Scientist: A tryptophan stands out at this site, in a loop stretch it shares with a second tryptophan and several prolines and lysines. The target is a CSD domain-containing protein from Candidatus Kaiserbacteria.

Its sequence is: MALERGVVKFFNDEKGYGFLITGEDEELFFHRRNGREVTQAADGALSLSYEPLPKGTCPKTYRTVLFERGRDAKGPVAERWGFDPNPKPCIKINWKGQGGHKYWPKVARPGST

The starting minibinder, 83 residues long, is: MSEEERIEGRLQAMKYIFEQVIKREGSLSPEGKELLEDLILAAGMDDPERQKAAFDEIEAGFKRAYPSVNVEEERERYFRLVQ

Folding the sequences together gives this model.
Amino acid sequence: MALERGVVKFFNDEKGYGFLITGEDEELFFHRRNGREVTQAADGALSLSYEPLPKGTCPKTYRTVLFERGRDAKGPVAERWGFDPNPKPCIKINWKGQGGHKYWPKVARPGST
Amino acid sequence: MSEEERIEGRLQAMKYIFEQVIKREGSLSPEGKELLEDLILAAGMDDPERQKAAFDEIEAGFKRAYPSVNVEEERERYFRLVQ
């Protein structure tokens, strides 16, 4: 099964879930309980194992993840996901001064003078 | 100040610097775009030492790509503005 790449938009540690974003600006729900260890074959192929991630896992904003796409009544979901051991750029970045990239970490605004 | 707060401040200062280049020049060079992608990847690292090393490499690359920009002065300017 082909894995897709996404970036953690945010994760609510108390609730145990959050949303990923993709290079198509699509948001997908993901839950801590569906996190899996990632295995890499000798030829470099990546797959999600059946081994769950530790229960205290708190995915960091902007962390790259691999995921299997699914869908439920509320929209697209990551059915299973894991941390990308070999992260690659996978989201759009604003190149032309059209405002900040919407997925940048929040920045305290410079004071107006 | 916690290590996490220091790392976040460094990330935000670097973001500000990229924004100043974009505002001044209208876009980033191909090298600048790659460095910004690297900054996003570095922001997602969970190991503070690897993250610091990645920020160091990105800053060095930025100085090479934009030699007219004084990174240290821009970072100080950012921190004064957000104090």
């Amino acid at each position: 099964m082909a894995l897709e790449r996404g970036v953690v938009k945010f994760f609510n540690d108390e609730k145990g879930y959050g949303f990923l974003i993709t290079g198509e600006d699509e948001e997908l729900f993901f839950h801590r309980r569906n996190g899996r260890e990632v295995t890499q074959a000798a030829d470099g192929a990546l797959s999600l194992s059946y081994e769950p991630l530790p229960k205290g896992t708190c995915p960091k904003t902007y962390r790259t993840v691999l995921f299997e796409r699914g869908r439920d009544a509320k929209g697209p979901v990551a059915e299973r996901w894991g941390f990308d051991p070999n992260p690659k750029p996978c989201i759009k970045i604003n190149w032309k001064g059209q405002g900040g990239h919407k997925y940048w970490p929040k920045v305290a605004r410079p004071g107006s003078t | 100040m916690s290590e996490e707060e220091r790392i976040e401040g460094r990330l935000q200062a670097m973001k500000y610097i990229f924004e100043q280049v974009i505002k001044r020049e209208g876009s980033l060079s191909p090298e600048g775009k790659e460095l910004l992608e690297d900054l996003i990847l570095a922001a997602g690292m969970d190991d503070p030492e690897r993250q610091k090393a990645a920020f160091d490499e990105i800053e060095a690359g930025f100085k090479r790509a934009y030699p007219s920009v004084n990174v240290e002065e821009e970072r100080e300017r950012y921190f004064r503005l957000v104090q």

How do they meet?

Colleague: All structures and binding effects here are computed, not measured. Target Trp95 touches binder Leu28, Lys33 and Leu36, while target Trp104 touches binder Lys15, Leu36 and Leu39. The binder's second helix also lies against target Tyr62, Ile93 and the stretch from Pro87 to Pro89. Just beyond that helix, binder Asp46 forms a salt bridge with target Arg63. Each variant is compared with the working design, meaning the best so far.

Scientist: Does A43R weaken or strengthen binding to the target?

Colleague: It weakens predicted binding, so alanine stays. Binder Ala43, in the second helix, rests against target Tyr62, while the arginine cannot be placed reliably. A positive charge may be unwelcome near target Lys60 and Lys106, though that is an inference.

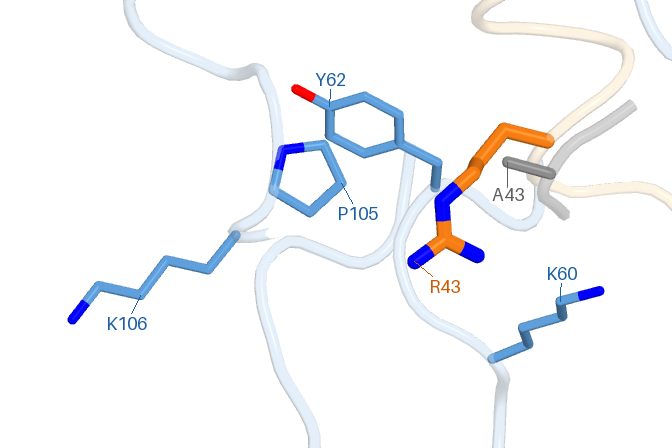
A43R beside target Lys60, Tyr62, Pro105 and Lys106, with the old side chain gray, the new one orange and target residues blue. Throughout, dashed lines are the polar contacts of just the one model drawn; the text goes by what most predictions agree on, which may be fewer bonds.

Scientist: Does the E8D+A43M variant show enhanced affinity over the working design?

Colleague: No, predicted affinity is comparable, and neither substitution is kept. Binder Glu8, in the first helix, has no lasting target contact to lose, while methionine replaces the alanine against target Tyr62. Neither new residue has a clear placement, but the result hints that bulk alone is not arginine's problem.

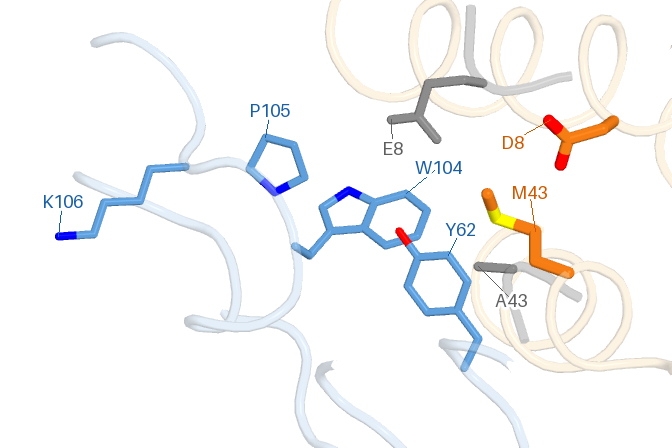
The E8D+A43M variant, with target Tyr62, Trp104, Pro105 and Lys106.

Scientist: Suppose I introduce K33R. What happens to binding?

Colleague: Predicted binding stays put, and so does the working design. Binder Lys33, in the second helix, lies against target Trp95. Arginine's position is uncertain, but it also offers a long, positively charged side chain that could suit an aromatic ring.

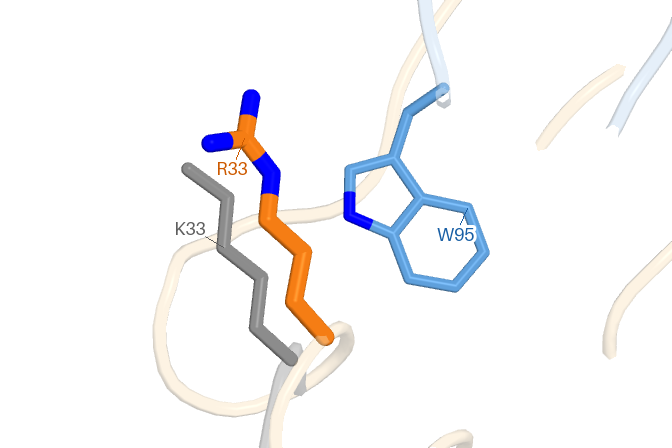
K33R beside target Trp95.

Scientist: Does the L81K variant still hold onto the target as well as before?

Colleague: Yes, about as well in the prediction, so there is no gain to keep. Binder Leu81, in the fourth helix, touches target Pro110 and makes a backbone-to-backbone hydrogen bond with target Gly111. Such a bond need not depend on the side chain, although the modelling leaves open whether lysine preserves it.

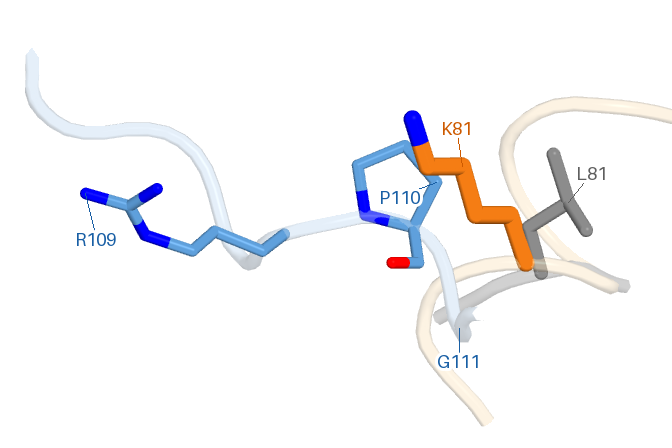
L81K laid onto the earlier design's pose, with target Arg109, Pro110 and Gly111.

Scientist: Should L41H be avoided?

Colleague: Yes, predicted binding drops, and it is set aside. Binder Leu41, in the second helix, nestles against target Pro87, Lys88 and Pro89. Proline rings and a lysine's carbon chain offer a nonpolar surface that probably suits the more polar histidine less well, though no dependable structure confirms this.

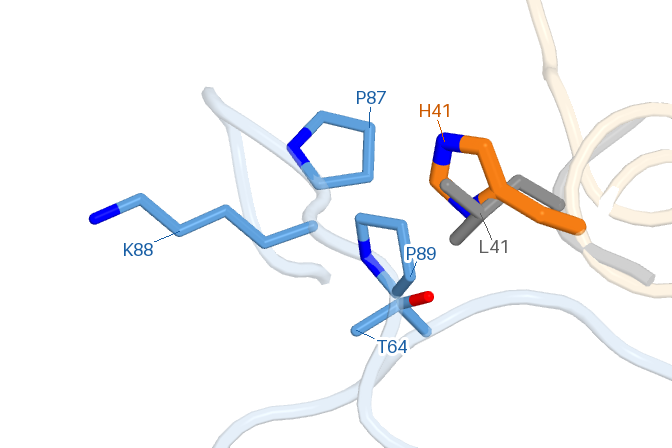
L41H with target Thr64, Pro87, Lys88 and Pro89.

Scientist: Does Q12E weaken or strengthen binding?

Colleague: Neither; computed binding is steady, and glutamine stays. Binder Gln12, in the first helix, only grazes target Lys106 and Val107. Glutamate might seem a natural partner for that lysine, but its placement is unresolved and no benefit appears.

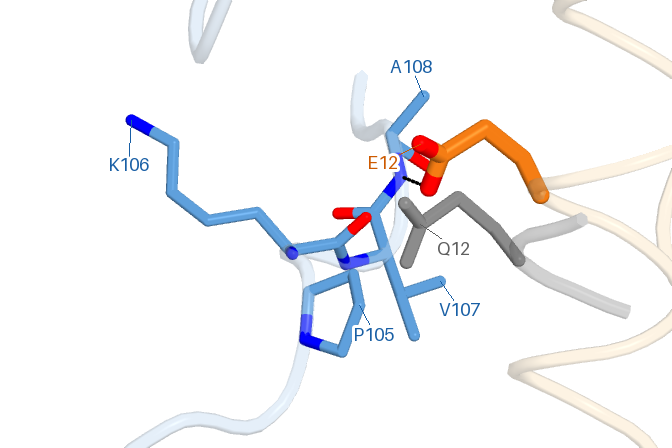
Q12E with target Pro105, Lys106, Val107 and Ala108.

Scientist: Does Q12R+E37S enhance affinity?

Colleague: No, expected affinity is comparable, and the pair is left behind. Binder Gln12 has little contact to give up, whereas Glu37, in the second helix, lies against target Pro89 and Ile93. Serine has much less reach, but with neither replacement reliably located, the contacts don't explain the tolerance.

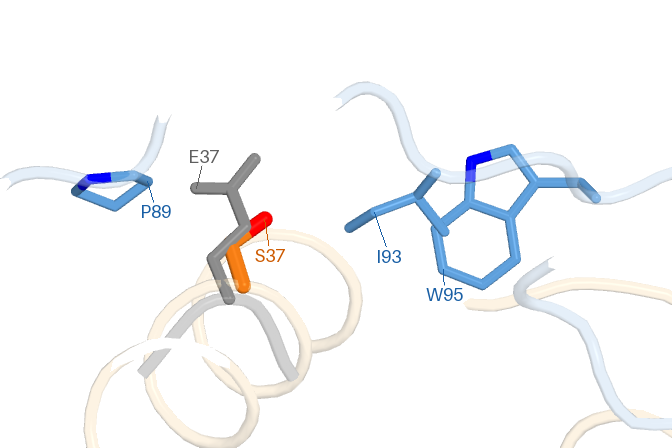
E37S with target Pro89, Ile93 and Trp95.

Scientist: What happens to binding with Q12A?

Colleague: It is predicted to stay level, so the working design stands. Alanine removes the amide of a binder residue that merely brushes target Lys106 and Val107. Its own contacts are uncertain, but the variants at position 12 suggest that this side chain matters little in the starting design.

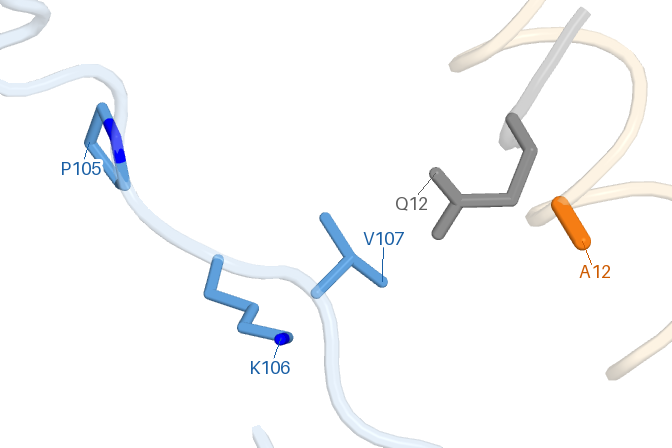
Q12A with target Pro105, Lys106 and Val107.

Scientist: Does K15G+M45D hold on as well as before?

Colleague: Yes, about as well by prediction, and it is not adopted. Binder Lys15, in the first helix, leans on target Trp104 and Val107, whereas glycine hardly reaches Trp104. In the binder's loop, Asp45 keeps the backbone hydrogen bond that Met45 makes to target Lys60. Both substitutions could be harmless, or one could offset the other.

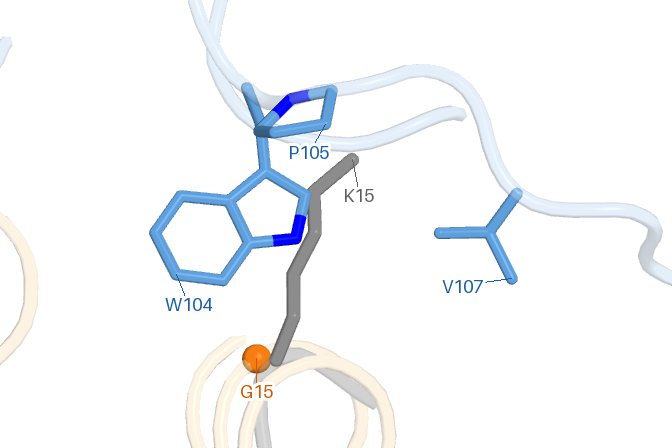
K15G with target Trp104, Pro105 and Val107.

Scientist: Should L41V be avoided?

Colleague: No, it boosts predicted binding and enters the working design. Valine keeps leucine's contacts with target Pro87, Lys88 and Pro89. Elsewhere, binder Glu19 gains contact with target Lys106, binder Ile40 with target Ile91, and binder Ala43 with target Trp104. A shorter side chain that remains nonpolar, unlike histidine, may let the binder settle closer.

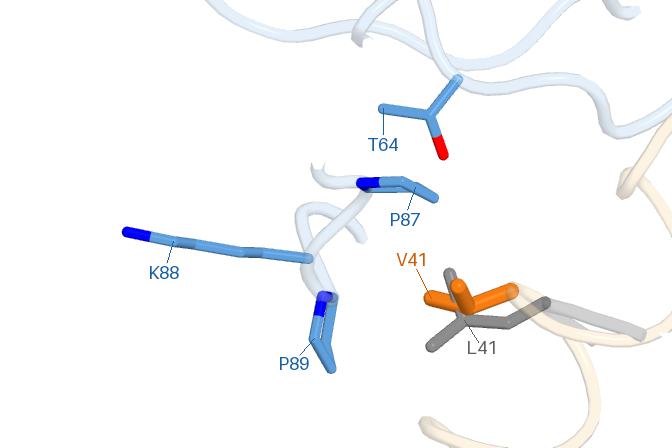
L41V with target Thr64, Pro87, Lys88 and Pro89.

Scientist: Does A54S weaken or strengthen binding?

Colleague: Neither; modelled binding is steady, and this variant is not kept. Binder position 54 is in the third helix, where neither alanine nor serine makes sustained contact with the target, so the added hydroxyl has no evident partner there.

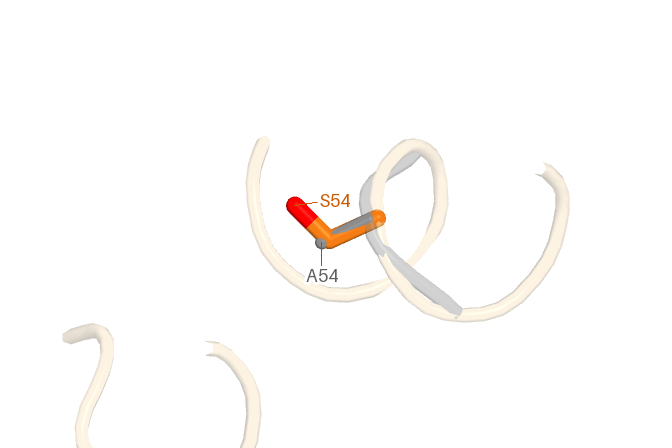
A54S, with no target residue close enough to be drawn.

Scientist: Does the I40Y+R50M variant show enhanced affinity?

Colleague: No, predicted affinity is greatly diminished, and both substitutions are discarded. Binder Ile40, in the second helix, sits among target Ile91, Ile93 and Trp104. Binder Arg50, in the third, hydrogen-bonds to the backbone of target Pro85. Tyrosine may crowd that nonpolar cluster, and methionine's side chain cannot donate the hydrogen bond. Neither has a trustworthy placement, and their effects cannot be separated.

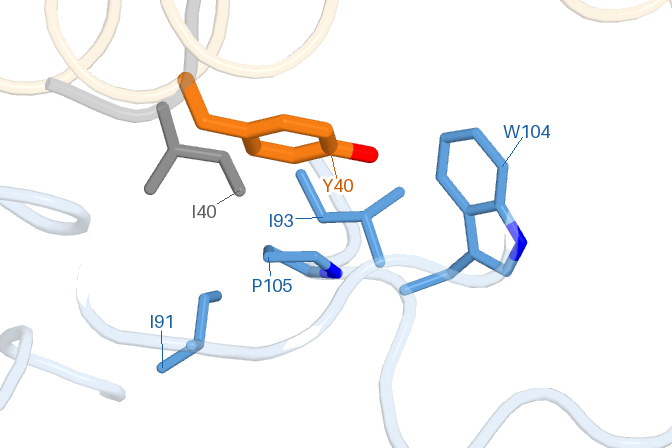
I40Y with target Ile91, Ile93, Trp104 and Pro105.

Scientist: If I introduce K15L+E19K, what happens to binding?

Colleague: Predicted binding increases, and both first-helix substitutions are carried forward. Beforehand, binder Lys15 touches target Trp104 and Val107 and hydrogen-bonds to the Pro105 backbone; leucine instead lies against target Trp95 and Pro105. Binder position 19 trades target Lys106 for Trp95 and Val107.

Their neighbours shift too. Binder Phe18 gains target Trp95, binder Gln12 hydrogen-bonds to the backbone of target Ala108, and binder Leu11 moves from target Trp104 to Tyr62. Binder Leu39 and Ile40 lose target Trp104 and Ile91, respectively. Fuller covering of the Trp95 ring plausibly outweighs those losses, but neither substitution can take the credit alone.

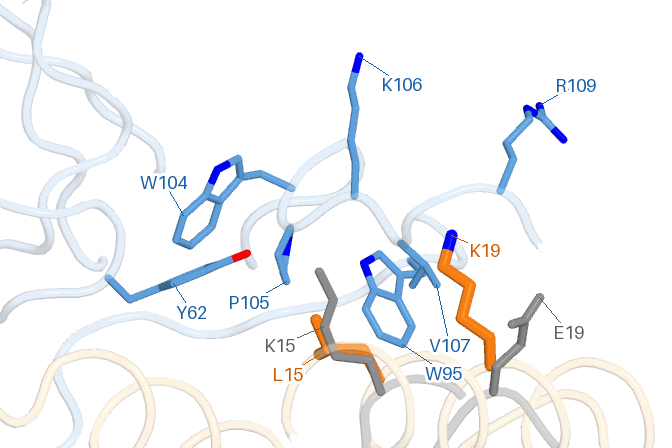
K15L+E19K with target residues including Trp95, Trp104, Pro105, Lys106 and Val107.

Scientist: Does the A43L variant still hold onto the target as well?

Colleague: Yes, about as well in the model, and alanine remains. Leucine keeps the contact with target Tyr62 and adds a backbone hydrogen bond to target Lys60, which also gains a salt bridge with binder Glu8. Binder Leu15 picks up target Val107, and binder Lys33 target Trp95. However, binder Leu15 and Phe18 lose Trp95, and binder Leu11 loses Tyr62. The gains and losses appear to cancel.

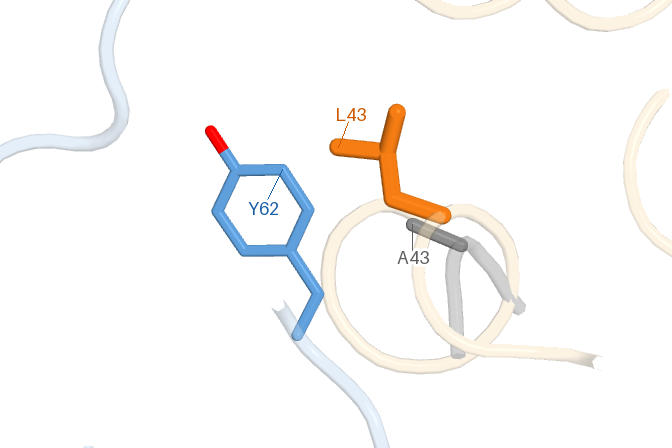
A43L beside target Tyr62.

Scientist: Should Y16M be avoided?

Colleague: Not necessarily; it is predicted to be neutral, though it is not adopted. Binder Tyr16, in the first helix, rests on target Pro110, while methionine just skims target Val107. That contact between ring and proline seems dispensable.

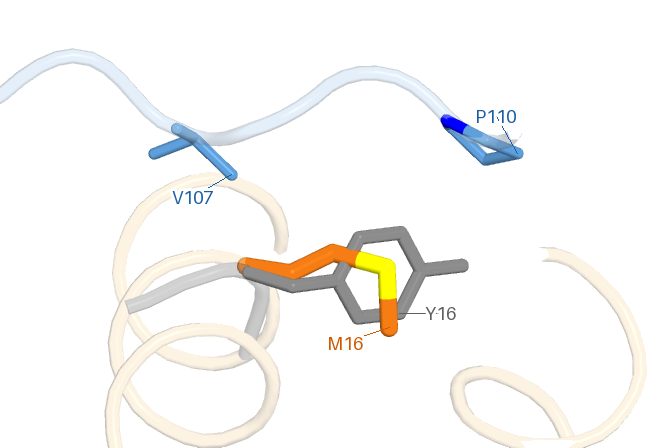
Y16M with target Val107 and Pro110.

Scientist: Does E37L+A43N weaken or strengthen binding?

Colleague: It weakens predicted binding sharply, so neither is kept. In the working design, binder Glu37 touches target Lys92, and binder Ala43 touches target Tyr62. Leucine removes a negative charge beside a lysine, and asparagine puts a polar amide where a methyl group meets a ring. Either could hurt, but the new contacts are unresolved and neither can be singled out.

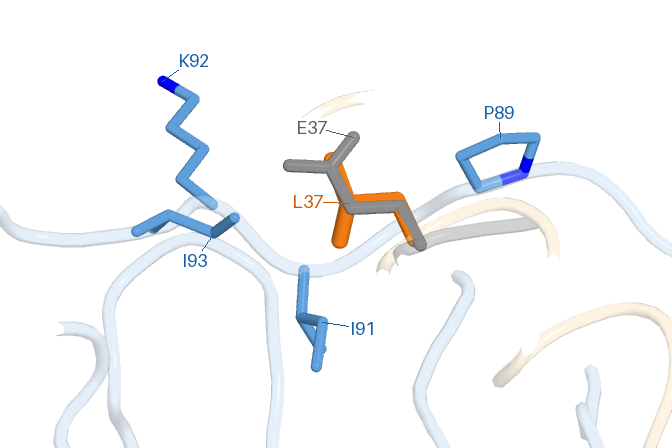
E37L with target Pro89, Ile91, Lys92 and Ile93.

Scientist: Does A54S enhance affinity over the present working design?

Colleague: Yes, predicted affinity is enhanced, and serine is carried forward. Binder position 54 still has no persistent target contact with either residue, so the contacts don't explain the gain. The same substitution is neutral before K15L+E19K, which could reflect dependence on the surrounding sequence or variation in the predictions.

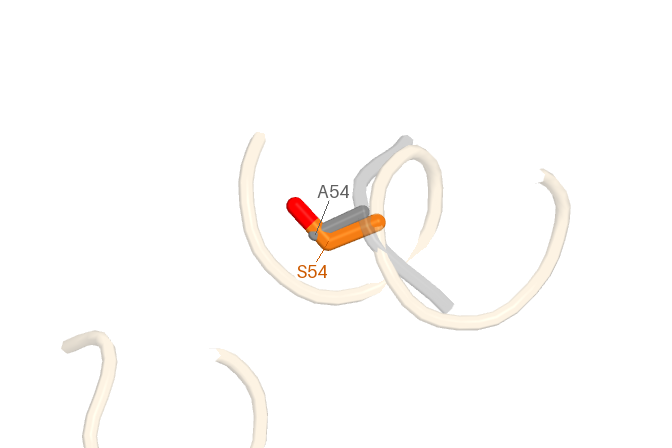
A54S, with no target residue near enough to appear.

Scientist: What happens to binding if I introduce E37D?

Colleague: Predicted binding decreases, so glutamate stays. Binder Glu37 now touches target Pro89 and forms a salt bridge with target Lys92. Aspartate keeps the proline contact but loses the bridge, and binder Lys19 loses target Val107. With the same charge on a chain one carbon shorter, reach is the likely problem. The neutral Q12R+E37S result fits, since it comes from the starting design, which lacks this bridge.

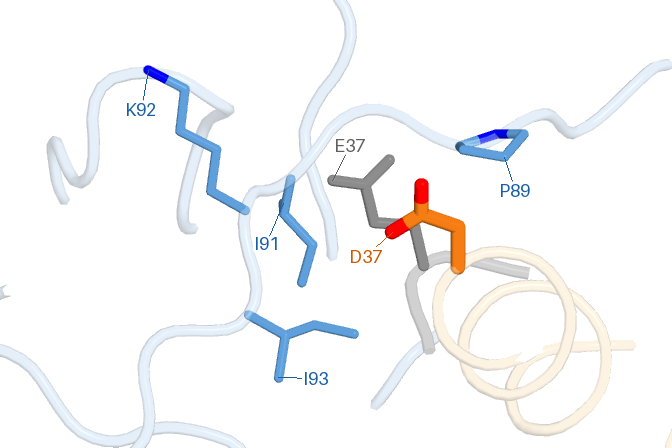
E37D with target Pro89, Ile91, Lys92 and Ile93.

Scientist: Which design comes out best overall?

Colleague: The one carrying K15L+E19K+L41V+A54S. It is predicted to bind far better than the start, and its interface is modelled with confidence.

Its sequence is: MSEEERIEGRLQAMLYIFKQVIKREGSLSPEGKELLEDLIVAAGMDDPERQKASFDEIEAGFKRAYPSVNVEEERERYFRLVQ

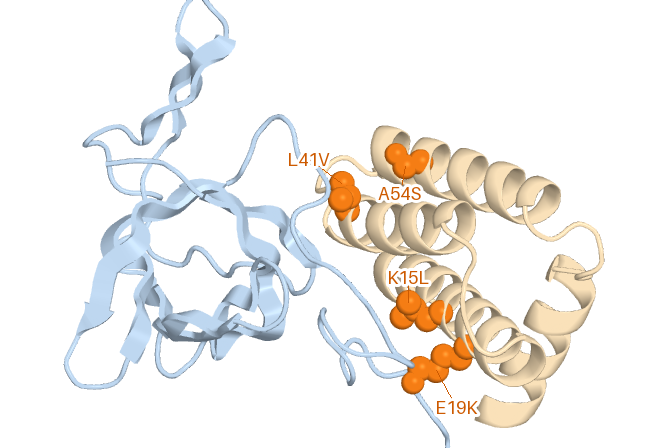
The whole final complex, with the target pale blue, the binder pale orange and side chains that differ from the start as orange spheres.

Scientist: So what does this target want from a binder?

Colleague: The predictions favor nonpolar cover for its aromatic residues and prolines, supplied mainly by two helices. Binder Leu15, Phe18, Lys19, Ile22 and Leu36 gather around target Trp95, with leucine at 15 and lysine at 19 supported as a pair. Binder Ile40 spans target Tyr62, Ile93, Trp104 and Pro105. At binder position 41, compact valine is preferred against target Pro87 to Pro89. At 43, alanine suffices against target Tyr62, and larger nonpolar residues are tolerated. Two binder acids add salt bridges: Asp46 to target Arg63, and Glu37, apparently needing its full length, to target Lys92. Serine at binder position 54 is favored in this sequence for no visible reason.

The predictions argue against histidine at binder position 41, arginine at 43 and aspartate at 37, and most strongly against the pairs I40Y+R50M and E37L+A43N.